# Designing a nanobody against platelet-activating factor acetylhydrolase IB subunit alpha1

The target is platelet-activating factor acetylhydrolase IB subunit alpha1: MSEDSNPAASPTPCQDIQGDGRWMSLHNRFVSDSKGKEPDVLFVGDSLVQLLHEFEVWRKLFSPLHALNFGVGGDATQHVLWRLINGELDYINPKVVVLWVGTNNHGHTPEQICGGIMAIINVIHQKLPHAHTLVLVSYLSSYLSVTILKQEIKNSTIYYYFKIIQIISSYK

The starting binder is a 115-residue nanobody: EVQLVESGGGLVQAGESLRLSCAASGSISRNYVMGWYRQPPGKQREGVAAIVPNGMTIYAESVKGRFAISKANAKNTVYLQMNSLRPEDTAVYYCKVDEGTYHYWGQGTQVTVSS

Predicted starting complex, target first:
């Protein structure tokens, strides 16, 4: 399926139905936050990523990994794609990017969602060619699975992968 | 606008159970996250449990195995079953609903657990 025919892979800002600019303001905050930080791990996604930041697990387990959280509630793949193209990756050089998105792609087929996730991975690879991307997938079963898609893990990043997988695997 | 009403708090002895409920009213889409947060005396508010639209739940490590979050979709109501309560669970408990980028909070219900 071509990228031009797949709405899940077409970078789209979230529609501002309420007229208050809340989604864009959060995106702009993430861009601003990135300018003063040197994260080793970046989390990107929707409500699932955002919730990690709101629980003690973030402070205790992910902050010591120098992790940065770009979770936006309600985002679909095309919204995450837009944010990453429009500045959220421009000032950081993380070793690992954790991507967790797809449950909000209402009306999209599994093939379209997969295409959207692949488009995001390609943007991450282009802008952060030395980062390893860890993709988390949530399906009907509510179980997490982890896919290491394309890269050999260097010794210096194996610790972050293993630690992140252990922590995330404890969630149901 | 969404309004949230919590109930079920109170004073109990260590080891006992309480069930909190939170009813949401107003216009809410089906794609919302509901959760419980608590603020212990003199401390910052912290997440306790959340349930996302696909049914996945998240718990604070300190409450896993003792607390259970559930929802009644027909009533727009979320419950927190709190078993084996400890004095450390003493806090004001808040219901939260996240709909997209919008966050709605209840006014809170006190839970006090004595030794």
């Amino acid at each position: 399926m071509s990228e031009d025919s797949n709405p899940a892979a077409s970078p789209t800002p979230c529609q501002d139905i309420q007229g208050d600019g809340r989604w864009m303001s959060l995106h702009n905050r993430f861009v601003s936050d990135s300018k003063g930080k040197e994260p080793d791990v970046l989390f990107v996604g929707d409500s699932l990523v955002q919730l990690l930041h709101e629980f003690e697990v973030w402070r205790k387990l992910f902050s010591p990994l120098h992790a940065l959280n770009f979770g936006v509630g309600g985002d679909a793949t095309q919204h995450v794609l837009w944010r990453l193209i429009n500045g959220e990756l421009d000032y950081i050089n993380p070793k690992v990017v954790v991507l967790w998105v797809g449950t909000n792609n209402h009306g999209h087929t599994p093939e379209q969602i997969c295409g959207g996730i692949m488009a995001i991975i390609n943007v991450i690879h282009q802008k952060l060619p030395h980062a390893h991307t860890l993709v988390l997938v949530s399906y009907l079963s509510s179980y997490l699975s982890v896919t290491i898609l394309k890269q050999e893990i260097k010794n210096s990043t194996i610790y972050y992968y293993f630690k992140i997988i252990q922590i995330i695997s404890s969630y149901k | 606008e969404v309004q949230l009403v919590e109930s079920g708090g109170g004073l109990v002895q260590a080891g006992e159970s309480l069930r909190l409920s939170c009813a949401a009213s107003g216009s809410i889409s089906r794609n919302y996250v509901m959760g419980w947060y608590r603020q212990p005396p003199g401390k910052q508010r912290e997440g306790v449990a959340a349930i996302v639209p696909n049914g996945m739940t998240i718990y604070a490590e300190s409450v896993k195995g003792r607390f259970a979050i559930s929802k009644a979709n027909a009533k727009n109501t979320v419950y927190l079953q709190m078993n084996s309560l400890r004095p450390e669970d003493t806090a004001v408990y808040y219901c939260k609903v996240d709909e997209g980028t919008y966050h709605y909070w209840g006014q809170g219900t006190q839970v006090t657990v004595s030794s």

The site includes a hydrophobic stretch of the target (L48, L51, L52, F55), its polar neighbours Q50, E54 and E56, and a patch formed by Q18, D20, R22 and W23. Numbering runs sequentially along each chain, without an antibody numbering scheme. All structures and binding effects here are computed predictions, and none is measured.

Each candidate makes substitutions in the reference, the best nanobody so far, and is compared with it.

Candidate 1. I58F, in CDR2, makes the nanobody far less likely to bind, by the model. The original isoleucine rests against the target's L51, F55 and Y171, but with phenylalanine the model cannot place the binder reliably. A rigid ring may fit this hydrophobic spot poorly.

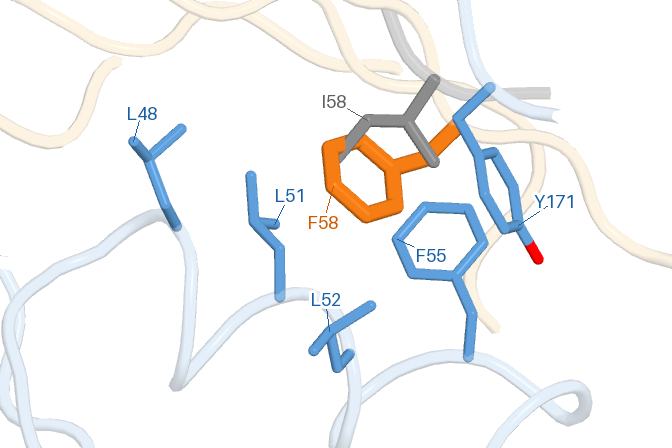
I58F beside the target's L51, F55 and Y171, with the old side chain gray, the new one orange and target residues blue. The close-ups each come from a single predicted structure, whose polar contacts are dashed; a bond that most other predictions lack is treated as absent in the text.

Candidate 2. With Y102F, in CDR3, predicted binding becomes much less likely. The tyrosine lies against the target's Q18, D20 and R22 and hydrogen-bonds to D20. Phenylalanine lacks only the hydroxyl, yet no dependable complex emerges, which suggests that this bond matters.

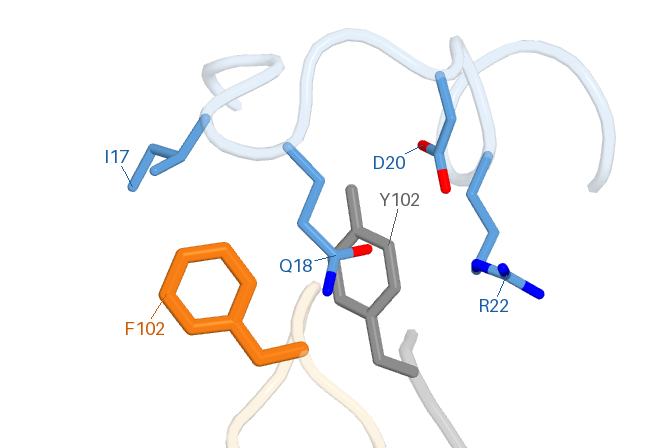
Y102F with the target's Q18, D20 and R22.

Candidate 3. Y102L also sharply lowers the modelled chance of binding. Leucine has neither the ring nor a hydrogen-bond donor for the target's D20, and the binder's position becomes uncertain.

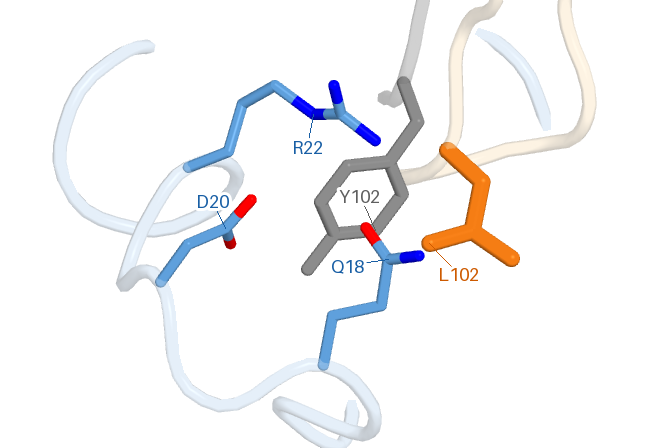
Y102L near Q18, D20 and R22 of the target.

Candidate 4. Y102I is far less likely to bind, by the model. Again there is no trustworthy pose. A short, greasy side chain is probably a poor partner for this polar, charged part of the target.

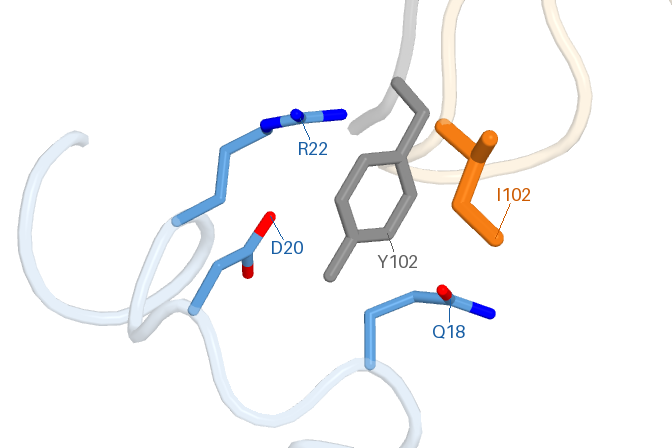
Y102I alongside the target's Q18, D20 and R22.

Candidate 5. G100S, in CDR3, is more likely to bind, by the model, and becomes the reference. Glycine and serine both merely graze the target's G73 and G74, so contacts do not explain the gain. Serine may restrict the loop's flexibility.

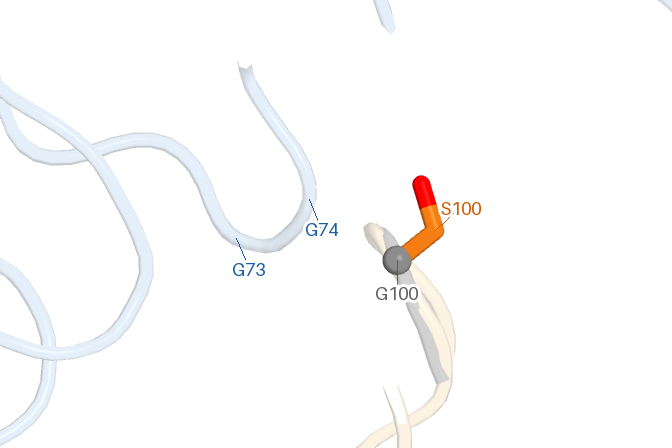
G100S next to the target's G73 and G74.

Candidate 6. R30Y, in CDR1, leaves the design less likely to bind in the prediction. Neither side chain makes a lasting contact with the target. The substitution removes a positive charge, but the interface offers no clear explanation.

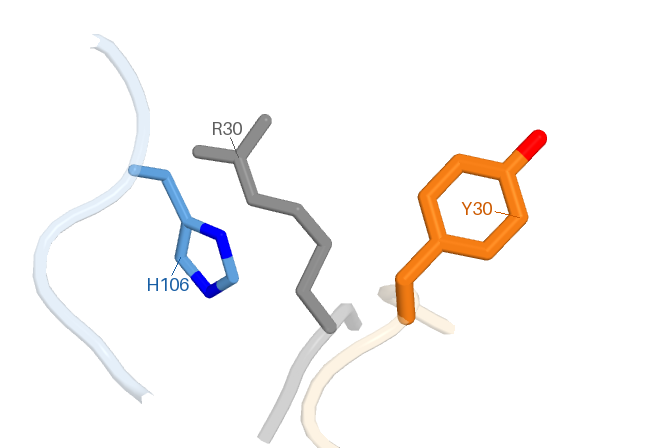
R30Y and the target's H106.

Candidate 7. The model rates Y102W as much less likely to bind. Tyrosine's contacts with the target's Q18, D20 and R22 give way to an unsettled pose. Tryptophan is aromatic and can donate a hydrogen bond, but its size and geometry presumably prevent it from standing in for tyrosine.

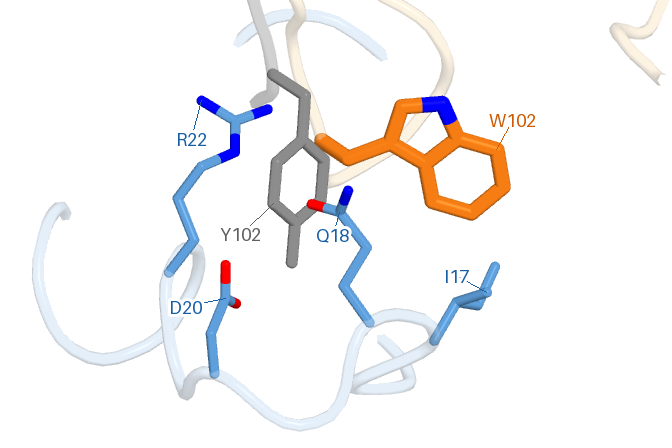
Y102W with target residues Q18, D20 and R22.

Candidate 8. For H103D, in CDR3, the computed likelihood of binding falls steeply. Histidine only brushes the target's Q50, yet with aspartate the model finds no convincing arrangement. An added negative charge may be unwelcome in a loop that already faces the target's E54.

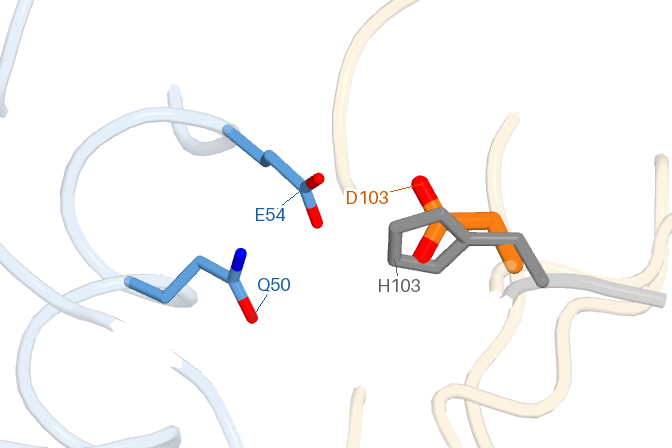
H103D near the target's Q50 and E54.

Candidate 9. T101N makes binding far less likely, by the model. The CDR3 threonine sits against the target's R22 and W23, while asparagine exchanges that packing for a hydrogen bond to the backbone of the target's G73. The new bond apparently cannot make up for the lost packing.

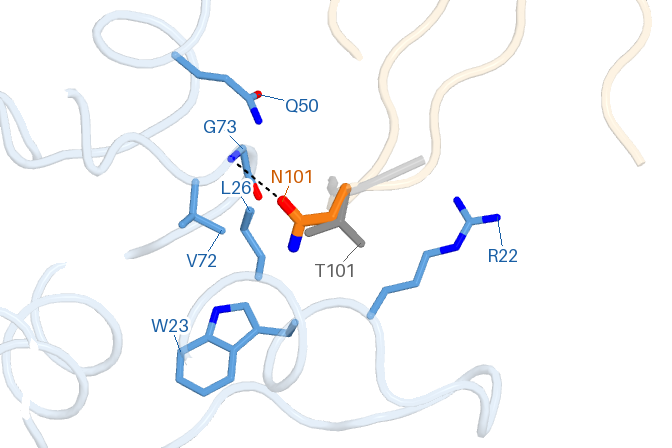
T101N among the target's R22, W23 and G73.

Candidate 10. I58M is predicted to be more likely to bind, and the reference now carries it along with G100S. Methionine keeps isoleucine's contacts with the target's L51, F55 and Y171 and also reaches L52. Its flexible, unbranched chain may follow this surface in a way that phenylalanine's ring cannot.

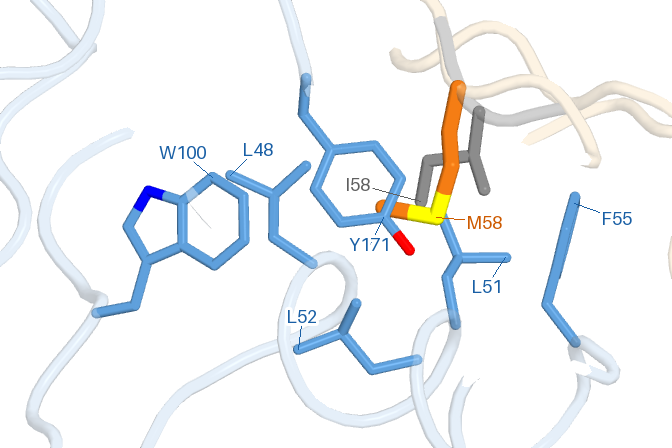
I58M with the target's L51, L52, F55 and Y171.

Candidate 11. S100G, which restores the original glycine, is far less likely to bind, by the model. Both residues just skim the target's G73 and G74. The result agrees with candidate 5, and the contacts again leave it unexplained.

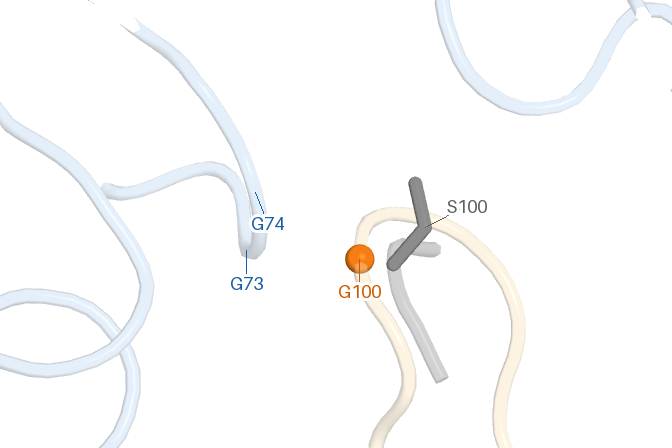
S100G beside G73 and G74 of the target.

Candidate 12. Together, D98Q, S100G and T101I are more likely to bind, by the model, and join M58 in the new reference. Aspartate 98 sits close to the target's E54, a like charge, whereas glutamine is neutral and hydrogen-bonds to the target's Q50. Isoleucine 101 retains the packing on the target's R22 and W23 with a more hydrophobic side chain. Position 100 stays marginal, and the binder's K64 loses its hydrogen bond to the backbone of the target's S170. Relieved repulsion and better packing are both plausible causes, but neither is isolated. The combination gains despite including the glycine that does badly alone.

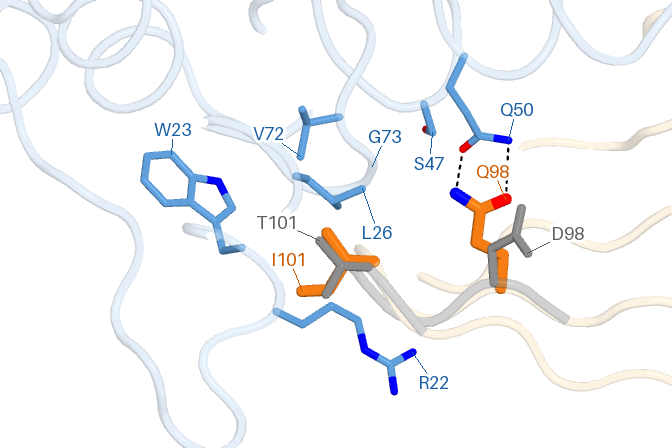
T101I and D98Q with the target's R22, W23 and Q50.

Candidate 13. N54G, in CDR2, leaves the predicted chance of binding about the same, and the reference stands. Asparagine lightly touches the target's S138, L140 and S141, while glycine has no persistent contact. Those glancing contacts seem to contribute little.

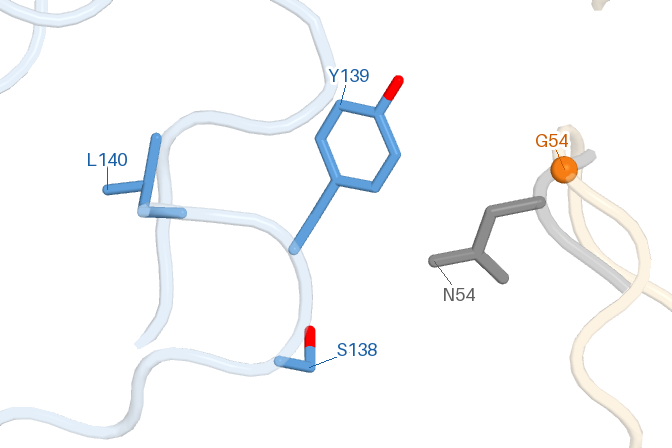
N54G near the target's S138, Y139 and L140.

Candidate 14. With Y59E, also in CDR2, the nanobody is about as likely to bind as before, by the model, and the substitution is not kept. Tyrosine and glutamate each only graze the target's F55, which may explain why such different chemistry is tolerated.

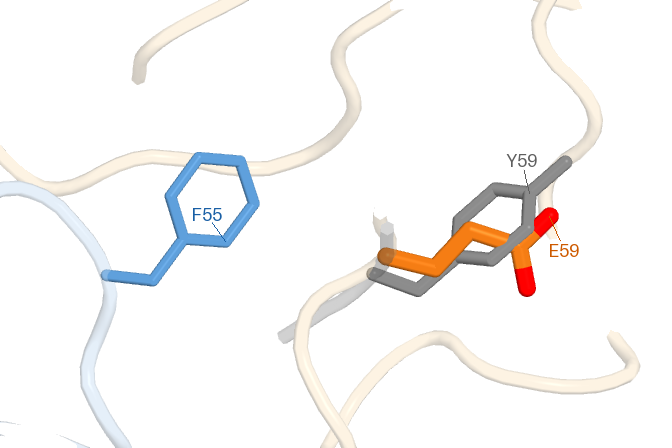
Y59E and the target's F55.

Candidate 15. Combining A50G, G100Y and I101M makes binding much less likely in the model. In CDR2, glycine 50 gives up most of alanine's contact with the target's L51 and F55. Tyrosine 100 now lies against the target's R22, W23, L26 and V72, while methionine 101 meets S25 instead of R22 and W23.

The whole binder shifts. Its V52 gains contact with the target's S47, its K64 with S170, and its E99 forms a salt bridge to R22. Meanwhile its framework loses the E46 salt bridge to the target's R59, the G47 backbone bond to E54, and the A60 contact with E56. The new contacts seem not to repay these losses, though no single substitution can be blamed.

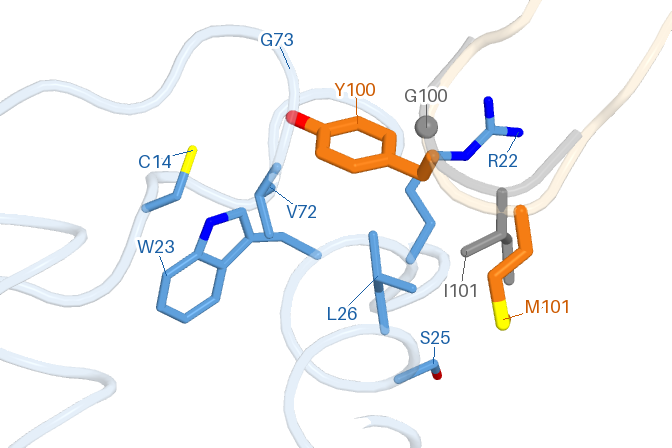
G100Y and I101M with the target's R22, W23, S25, L26 and V72, the old binder overlaid on the new pose.

Candidate 16. I101V barely changes the modelled likelihood of binding, so isoleucine stays. Valine lies against the same target residues, R22 and W23, and the binder's E46 gains contact with the target's E56. Either branched hydrophobic side chain appears adequate.

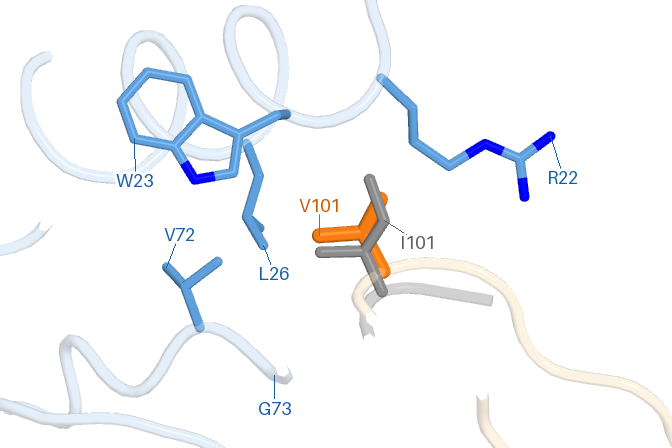
I101V beside the target's R22 and W23.

Candidate 17. The trio A50N, Y59H and G100S is less likely to bind, by the model. Asparagine 50 still contacts the target's L51 and F55, histidine 59 still only brushes F55, and serine 100 gains a hydrogen bond to the backbone of the target's G73. A polar amide against hydrophobic residues may be the cost, but it is not tested alone.

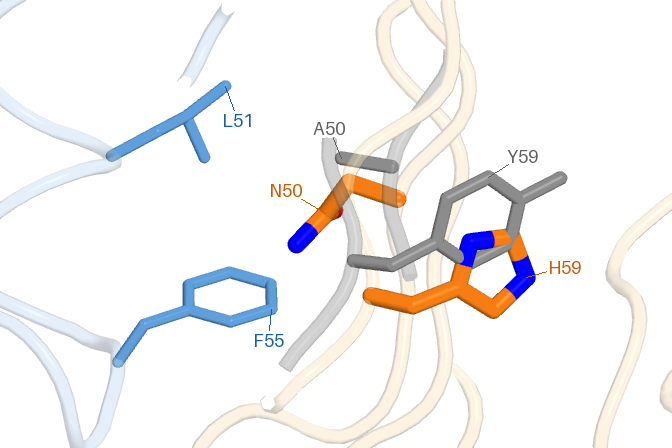
A50N and Y59H with the target's L51 and F55.

Candidate 18. Y59I, K96V and G100S together leave the design far less likely to bind in the prediction. Positions 59 and 100 remain peripheral. In CDR3, valine 96 cannot replace lysine's salt bridge to the target's E54, and the binder's Y37 also loses its hydrogen bond to that residue. Depriving E54 of these partners is a plausible cause, although the substitutions are not separated.

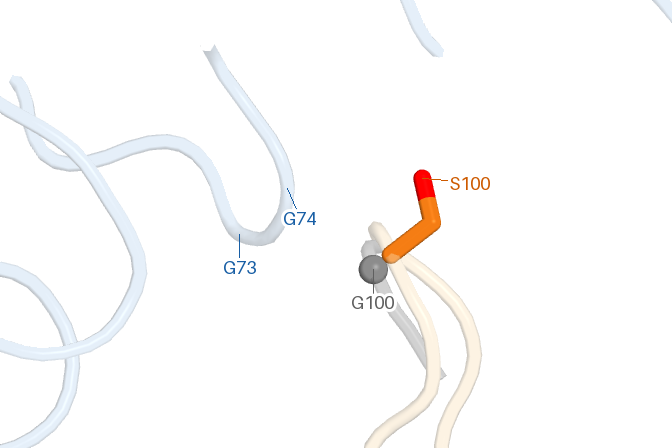
G100S with the target's G73 and G74.

The best design is candidate 12, which differs from the start by I58M, D98Q and T101I. It is far more likely to bind than the starting nanobody, by the model, and its interface is predicted with confidence.

Its sequence is: EVQLVESGGGLVQAGESLRLSCAASGSISRNYVMGWYRQPPGKQREGVAAIVPNGMTMYAESVKGRFAISKANAKNTVYLQMNSLRPEDTAVYYCKVQEGIYHYWGQGTQVTVSS

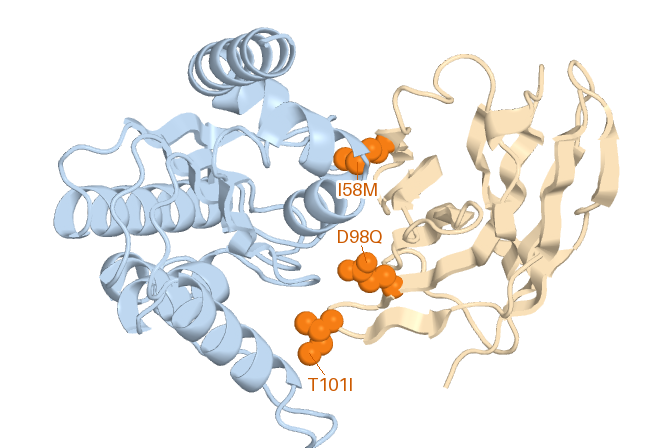
The final complex, with the target pale blue, the binder pale orange and side chains that differ from the start as orange spheres.

Against this target, the predictions favor hydrophobic coverage of L48, L51, L52 and F55, supplied by the binder's V33, A50, V52 and a flexible methionine at 58. In CDR3, they favor tyrosine at 102 for its bond to the target's D20, and isoleucine or valine at 101 against the target's R22 and W23.

The favored polar arrangement pairs the binder's K96 and Y37 with the target's E54, and a neutral Q98 with the target's Q50. The framework contributes too, with E46 meeting the target's R59, G47 bonding to E54, and residues 60 to 62 meeting E56. Binder positions 54 and 59 look more forgiving, while the choice between glycine and serine at 100 appears to depend on the surrounding sequence.

The predictions argue against phenylalanine at 58, asparagine at 101, aspartate at 103, tyrosine at 30 and every tested replacement for Y102. More tentatively, since the evidence comes from combined substitutions, they favor keeping A50 and K96 and avoiding bulk at 100.